User: The target is AcpXL, an acyl carrier protein from Alphaproteobacteria, and the binder is an antibody Fv.

Target sequence: MENIEEKVLELVRKQTGIDPKQITPNRKFEDLNLDSVAIVELVFSLEETFDISIPFEGLDESEIKKHFYNVSSLADHIKDLLQKNA

Starting Fv: VH: QVQLKQSGPGLVQPSQSLSITCTVSGFPLEDFSFHWVRQSPGKGLEWLGVIWTTGRALYNTPFTSRLSINKDNSKSQVFFKMNSLQSNDTAIYYCARDLLYSPRAMAYWGQGTLVTVSA VL: DILLTQSPVILSVSPGERVSFSCRASQSILFLLHWYQQRTNGSPRLLIKYTSILMDGIPSRFSGSGSGTDFTLSINSVESEDIADYYCQQVYSSNLTFGAGTKLELK

Predicted structure:
């Protein structure tokens, strides 16, 4: 569970190619101009990285906006999923 | 140069097990996920399962009880095993690799292994 | 499982014509659909990911469009090398599924 936020930051930086200094835990993905393809690819990459399932099928639009809002919210969601699977 | 080369038997008796090895070259096996897909005249293309970079496998529900996907990173090999074959398992079996940072996009495919289950 | 229905089963066209392949999903899959080409005796080849993103090395005469349940693959001007079967695939659900395919013939 340690360094989950740091791993998410690293993935966002690698996949997007955005200057690492522009990517902080609280910076909105919307403000980074990440399109829906980039967000979905990031989600699938996080599934493999953390060996978990992050399904779209159980989430309404407000829950998706909550979990895919920034690095911090994604990291919190992954922490919750890992705890349920422990 | 990315290559996926498949092995395995051509003719299988009913109730026997099928084993196929997908040997890869041109990239580190541990960096990618690998899917198995079969193709038959009756059912077309059918996704069977995936092995993720971590070694965890997920299987299409009807195959969960008889399918096992494993890998050996040091040998650059992905292993497919399916038990209890019947005639409707006759198909061409493929291994396929995804793209870096684009999971579920099967960009590279093996040559296929024709498996015939005698009647 | 998400059912993908491809139509028509066979497309017969002359060289240089525009052709369109239809794929319809049994539920919304957003934009999470890929297209593959398979030539006779060949393995599937990824043409387009996520509805409309052309893969490297795929000729620009290929394009994709759609969203939700209705998706289209188009070839602007068909060439003889385009004779193949074409399959759609959804990646919305973790249980991935393919359409039954559309065969492209010349003449």
């Amino acid at each position: 569970m340690e360094n989950i936020e740091e791993k998410v930051l690293e993935l966002v930086r690698k996949q997007t190619g955005i200057d690492p200094k522009q990517i902080t835990p609280n910076r909105k993905f919307e403000d980074l101009n990440l399109d829906s393809v980039a967000i979905v690819e990031l989600v699938f990459s996080l599934e493999e990285t953390f060996d978990i399932s992050i399904p779209f099928e159980g989430l309404d639009e407000s829950e998706i906006k909550k979990h895919f809002y920034n690095v911090s919210s994604l990291a919190d969601h992954i922490k919750d999923l890992l705890q349920k699977n422990a | 140069q990315v290559q996926l080369k498949q092995s395995g038997p051509g003719l299988v008796q009913p109730s026997q097990s099928l084993s196929i090895t997908c040997t890869v070259s041109g990239f580190p096996l541990e960096d990618f996920s690998f899917h198995w897909v079969r193709q038959s005249p009756g059912k077309g293309l059918e996704w069977l399962g995936v092995i993720w970079t971590t070694g965890r496998a997920l299987y299409n529900t009807p195959f969960t009880s008889r399918l096992s996907i494993n890998k050996d990173n040091s040998k650059s090999q992905v292993f497919f095993k399916m038990n209890s074959l019947q005639s409707n398992d006759t198909a061409i079996y493929y291994c396929a690799r995804d793209l870096l940072y684009s999971p579920r996009a099967m960009a590279y495919w093996g040559q296929g292994t024709l498996v015939t289950v005698s009647a | 499982d998400i059912l993908l229905t491809q139509s028509p089963v066979i497309l017969s066209v002359s060289p240089g014509e525009r052709v369109s392949f239809s794929c319809r999903a049994s539920q919304s899959i957003l934009f999470l659909l890929h297209w593959y080409q398979q030539r006779t005796n060949g393995s599937p080849r990824l043409l387009i990911k996520y509805t409309s993103i052309l893969m490297d090395g795929i000729p620009s005469r290929f394009s994709g469009s759609g969203s939700g349940t209705d998706f289209t693959l188009s070839i602007n001007s068909v060439e003889s090398e385009d004779i193949a079967d074409y399959y759609c695939q959804q990646v919305y659900s973790s249980n991935l599924t393919f359409g039954a395919g559309t065969k492209l013939e010349l003449k």

What does the site look like?

Model: It is largely helical and acidic. Target Val37, Val40, Phe44 and the loop residue Phe56 offer hydrophobic surface, alongside Glu41, Glu47, Glu48 and Asp51, with Lys14 and Gln15 on another helix. Numbering runs sequentially along each chain, VH and VL separately. All structures and binding outcomes here are computed predictions, not measurements. Each trial is compared with the template, the best design so far.

User: VH Ser102, in CDR-H3, hydrogen-bonds to target Glu41. What does S102E do?

Model: The modelled interface deteriorates. The glutamate lies against Glu41 without the hydrogen bond, and the like charges probably repel.

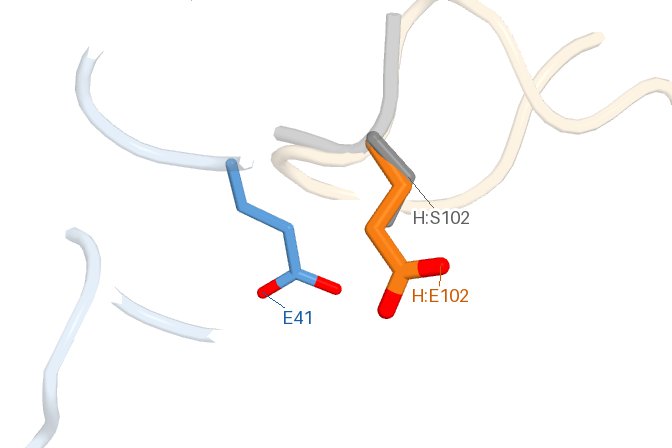
VH S102E beside target Glu41, with the old side chain gray, the new one orange and target residues blue. Each close-up shows one of several predicted models, with close polar atoms joined by dashes; the text goes by what most predictions agree on, which may be fewer bonds.

User: Next door, VH Pro103 rests on target Phe44 and Glu48. What about P103R?

Model: The prediction holds level. Arginine gives up those contacts for a salt bridge to Glu41, while VL Lys49 loses its own bridge to that residue. The gains and losses may cancel.

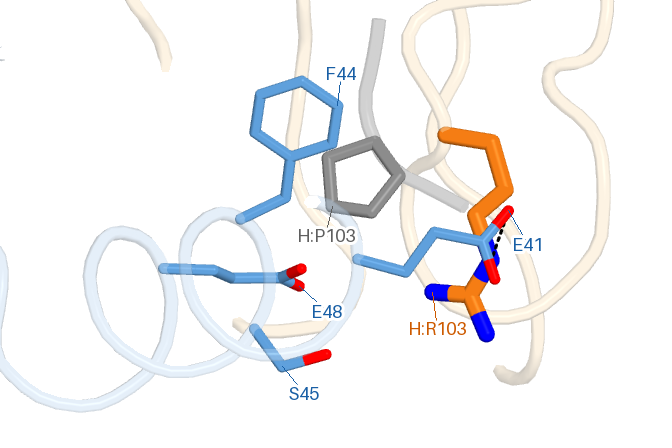
VH P103R with target Glu41, Phe44, Ser45 and Glu48.

User: VH Arg104, also in CDR-H3, lies against target Phe44 and forms a salt bridge with Glu47. How does R104L fare?

Model: It makes the modelled interface deteriorate. Leucine still touches Phe44 but cannot pair with Glu47, which suggests that hydrophobic contact alone is insufficient here.

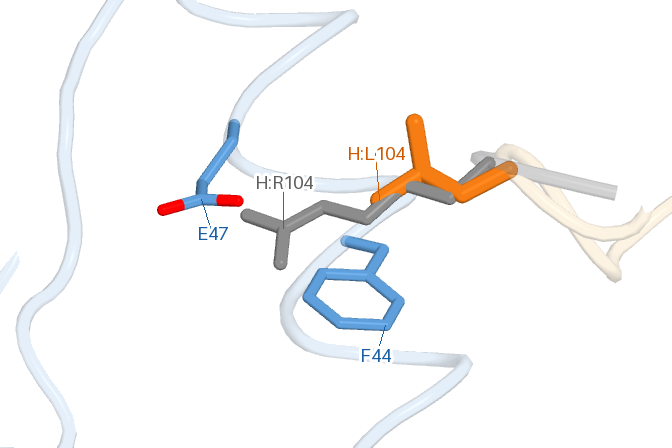
VH R104L with target Phe44 and Glu47.

User: And R104G, at that same position by Phe44 and Glu47?

Model: Again the modelled interface deteriorates. Glycine keeps no stable contact with the target. Both replacements lose the salt bridge, making it the likely common cause.

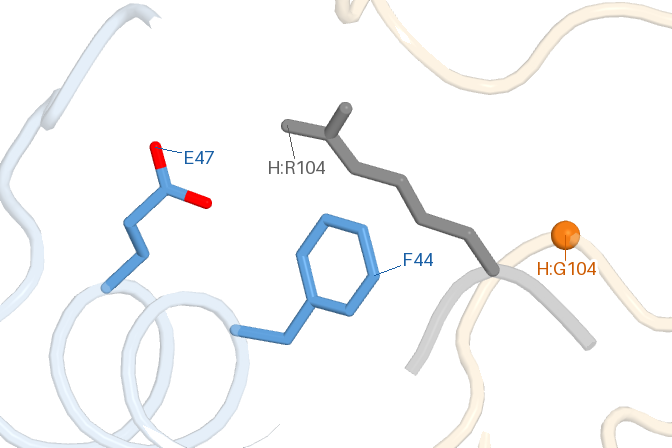
VH R104G with target Phe44 and Glu47.

User: Back at VH Ser102, the hydrogen-bond partner of target Glu41, what happens with S102Y?

Model: The modelled interface deteriorates sharply. Tyrosine presses against Glu41 without bonding to it. The rigid ring may crowd the carboxylate while holding its hydroxyl out of position.

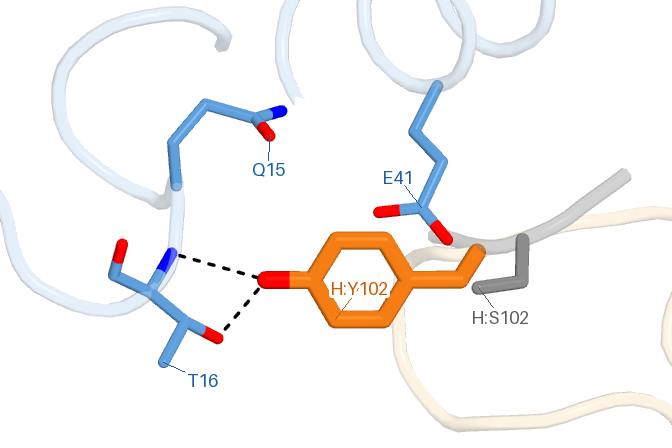
VH S102Y with target Gln15, Thr16 and Glu41.

User: VH Ala105, in CDR-H3, has no lasting contact with the target. What comes of A105V?

Model: The modelled interface improves, and this design becomes the template. Valine only grazes target Glu41, so the effect may be indirect, perhaps through the seating of neighbouring loops. VL Leu32 now reaches target Phe44 and VL Tyr50 hydrogen-bonds to Glu41, while VL Lys49 loses its salt bridge to Glu41 and VL Tyr92 leaves target Glu57.

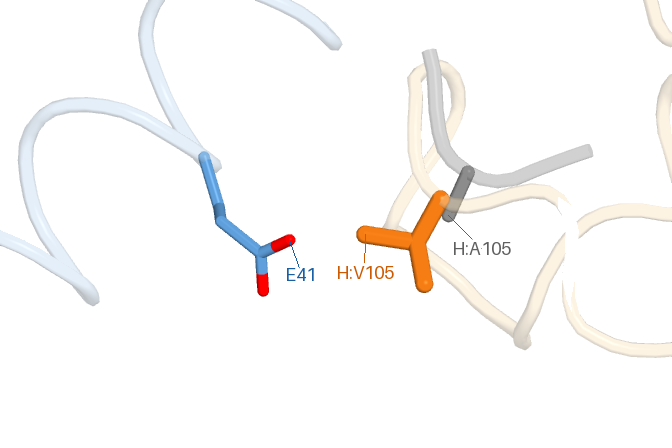
VH A105V beside target Glu41.

User: VH Ser102 still hydrogen-bonds to target Glu41 in this template. What about S102R?

Model: The predicted result is much the same, so serine stays. Arginine forms a salt bridge with Glu41 and a hydrogen bond to the backbone of target Gln15. A long side chain seems acceptable here if it is flexible and complements the acid.

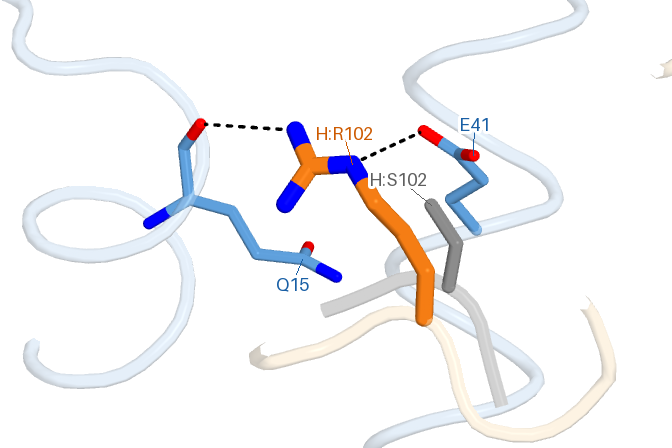
VH S102R with target Gln15 and Glu41.

User: In CDR-L3, VL Tyr92 sits against target Phe56. How does Y92R compare?

Model: The modelled interface is essentially unchanged. Arginine keeps that contact and hydrogen-bonds to the backbone of target Phe56 and Leu59. Hydrophobic contacts lost elsewhere, including VL Leu32 with target Phe44, may offset the gain.

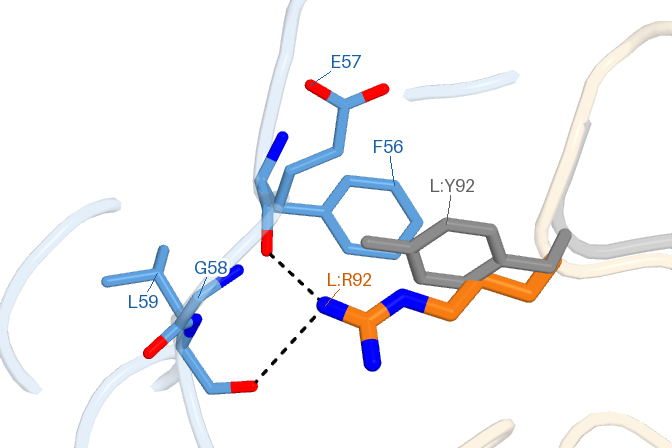
VL Y92R with target Phe56, Glu57, Gly58 and Leu59.

User: VH Trp52, in CDR-H2, leans on target Glu48. What does W52R do?

Model: With this mutation the modelled interface improves, and it joins A105V in the template. Arginine stays against Glu48 and forms a salt bridge with target Asp51. In CDR-H3, Pro103 gains contact with Glu48, and Tyr101 a backbone hydrogen bond to target Gln15. The benefit could come from removing a bulky ring from an acidic surface, so the new bridge need not be the cause.

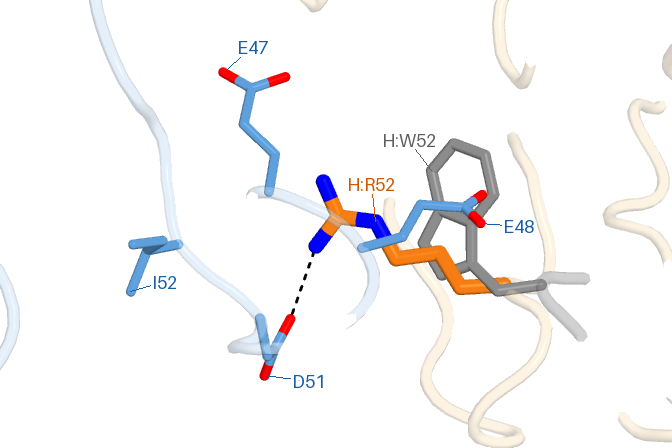
VH W52R with target Glu47, Glu48, Asp51 and Ile52.

User: VL Phe31, in CDR-L1, covers target Ser36, Val37, Val40 and Glu61. And with F31M?

Model: Little changes in the prediction. Methionine loses Glu61 but keeps the rest, suggesting that this patch accepts a sizeable hydrophobic side chain without a ring.

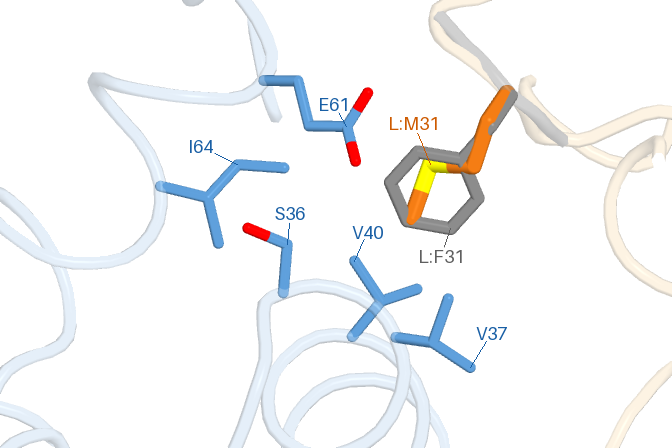
VL F31M with target Ser36, Val37, Val40, Glu61 and Ile64.

User: VH Arg52 now touches target Glu48 and pairs with Asp51. What about R52S?

Model: The modelled interface holds steady, and the template keeps arginine. Serine still touches Glu48 but loses the salt bridge. Since both do about equally well, the earlier gain probably owes more to removing tryptophan than to adding charge.

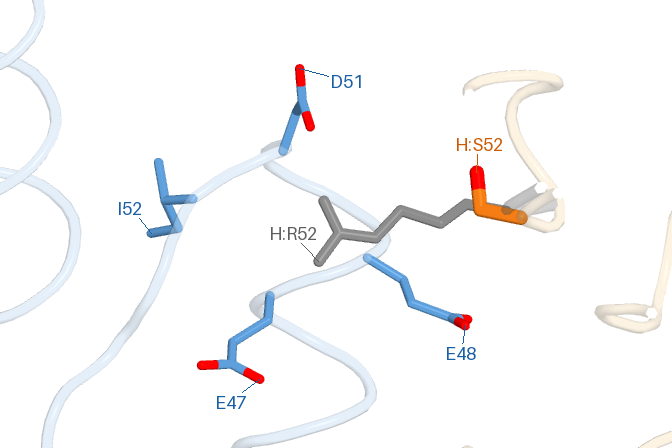
VH R52S with target Glu47, Glu48, Asp51 and Ile52.

User: Its neighbour VH Thr53 only brushes target Glu48. How does T53I turn out?

Model: There is no clear predicted difference. Isoleucine is just as peripheral, which may explain the tolerance. Adjacent VH Thr54 picks up a hydrogen bond to target Asp51, without evident benefit.

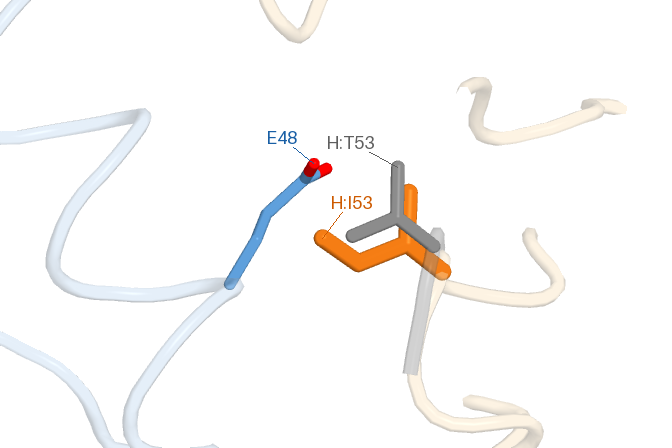
VH T53I beside target Glu48.

User: VH Arg56, further along CDR-H2, lies against target Asp51 and forms a salt bridge with it. What does R56M do?

Model: It leaves the modelled interface about where it was. Methionine keeps the contact without the charge, and VH Thr54 hydrogen-bonds to Asp51. The bridge appears dispensable, perhaps because VH Arg52 is available to the same aspartate.

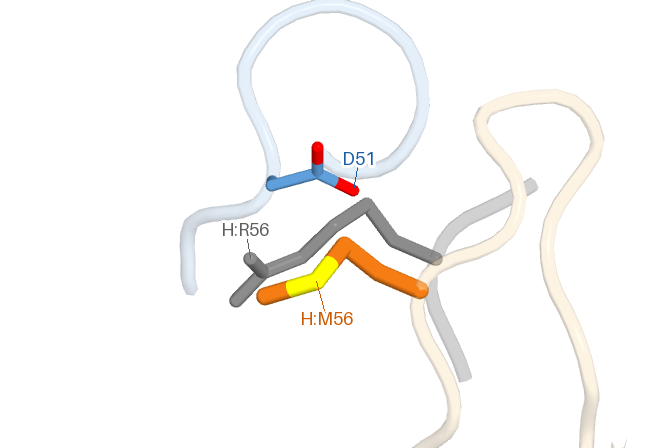
VH R56M beside target Asp51.

User: VH Tyr101, in CDR-H3, rests on target Lys14 and Gln15, with a backbone hydrogen bond to Gln15. What happens with Y101G?

Model: Here the modelled interface deteriorates. Glycine makes a backbone hydrogen bond to target Ser45 instead, and CDR-L1 loses contact with target Asp60 and Glu61. Losing the ring probably removes useful packing and loosens the loop.

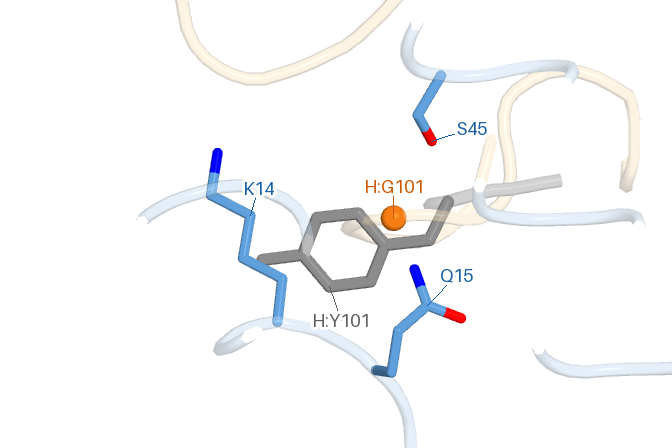
VH Y101G with target Lys14, Gln15 and Ser45.

User: Returning to VH Pro103, against target Phe44 and Glu48, what about P103N?

Model: The modelled interface deteriorates, even though VH Thr53 gains hydrogen bonds to Glu48. Asparagine hardly reaches either of proline's partners. It seems to give up the packing without the compensating salt bridge that arginine makes.

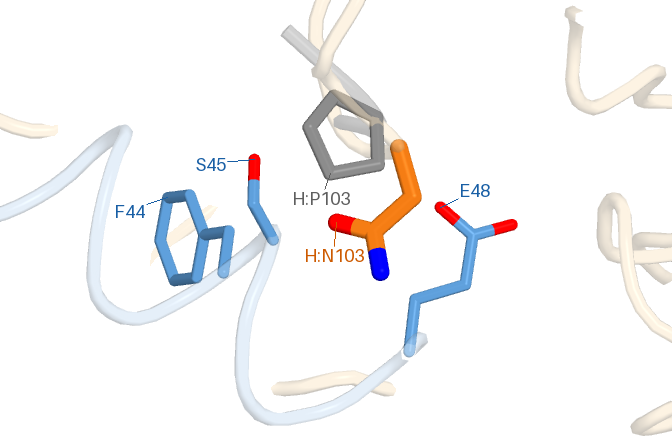
VH P103N with target Phe44, Ser45 and Glu48.

User: And R56K, where VH Arg56 touches and pairs with target Asp51?

Model: The predicted outcome is comparable to the template's. Lysine touches Asp51 but forms no salt bridge despite its charge. As with methionine, this suggests the bridge is optional.

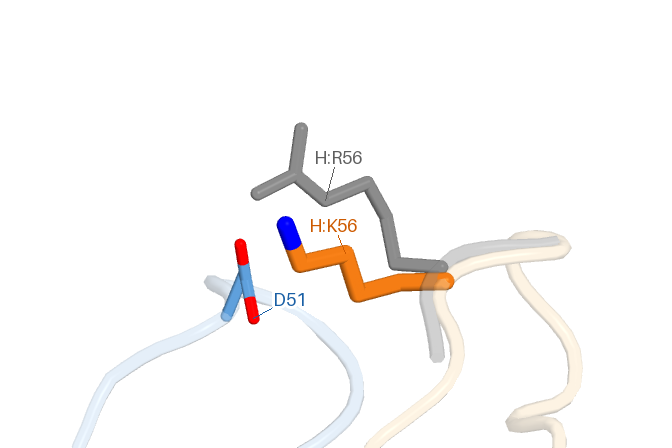
VH R56K beside target Asp51.

User: VL Ile53, in CDR-L2, contacts target Val37. How does I53Q do?

Model: The modelled interface neither improves nor deteriorates. Glutamine only skims Val37, so this contact probably contributes little, perhaps because VL Phe31 and Tyr50 also cover that valine.

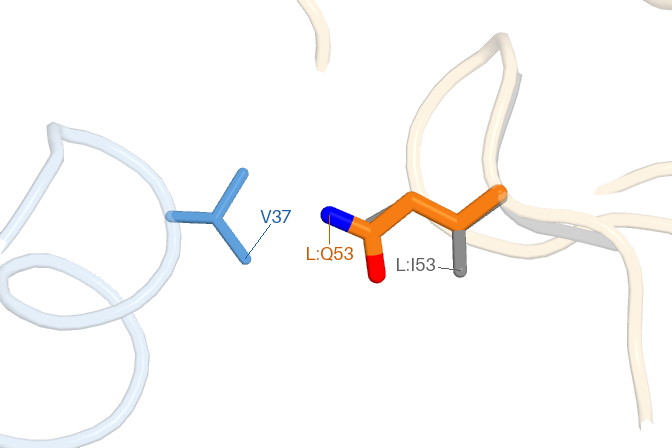
VL I53Q beside target Val37.

User: What about Y101W, where VH Tyr101 meets target Lys14 and Gln15?

Model: The prediction is about even, so tyrosine stays. Tryptophan preserves the packing on both residues and the backbone hydrogen bond to Gln15. Taken with glycine, this suggests that a broad side chain matters more than tyrosine's hydroxyl.

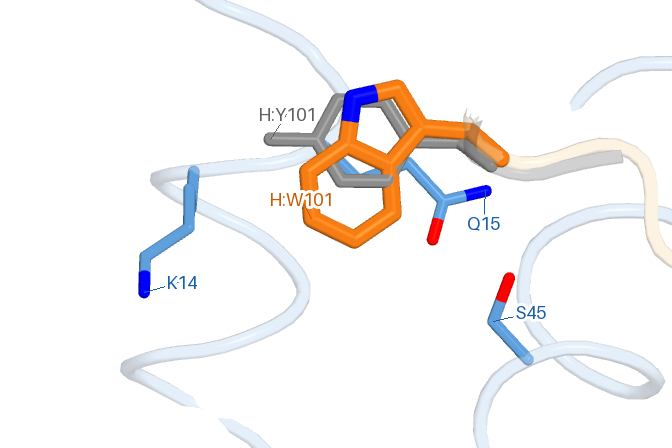
VH Y101W with target Lys14, Gln15 and Ser45.

User: Which design comes out best overall?

Model: The template carrying VH A105V and W52R. Its modelled interface improves greatly on the starting one and is predicted with confidence, though real binding is unknown.

Final Fv: VH: QVQLKQSGPGLVQPSQSLSITCTVSGFPLEDFSFHWVRQSPGKGLEWLGVIRTTGRALYNTPFTSRLSINKDNSKSQVFFKMNSLQSNDTAIYYCARDLLYSPRVMAYWGQGTLVTVSA VL: DILLTQSPVILSVSPGERVSFSCRASQSILFLLHWYQQRTNGSPRLLIKYTSILMDGIPSRFSGSGSGTDFTLSINSVESEDIADYYCQQVYSSNLTFGAGTKLELK

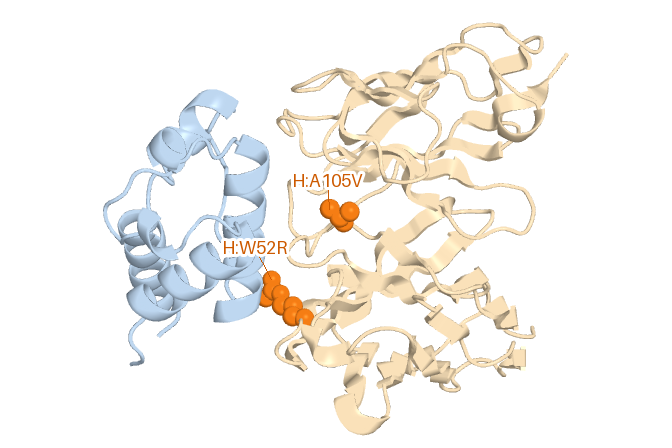
The whole final complex, with the target pale blue, the binder pale orange and side chains that differ from the start as orange spheres.

User: So what does this target want from a binder?

Model: The predictions favor a well-fitted CDR-H3. That means an aromatic at VH 101 against target Lys14 and Gln15, and serine or arginine at VH 102 to engage target Glu41. VH 103 suits proline on target Phe44 and Glu48, with arginine an alternative. VH 104 needs the arginine that spans target Phe44 and Glu47, and valine is preferred to alanine at VH 105.

In CDR-H2, the predictions favor arginine or serine over tryptophan at VH 52, while VH 53 and 56 are tolerant. VL covers target Val37, Val40 and Phe56, accepting phenylalanine or methionine at VL 31 and tyrosine or arginine at VL 92. VL Leu32 and Tyr50 also sit there, but are untested.

The predictions disfavor glutamate or tyrosine at VH 102, glycine at VH 101, asparagine at VH 103, and leucine or glycine at VH 104. Although the site is acidic, extra positive charge alone brings no dependable predicted gain.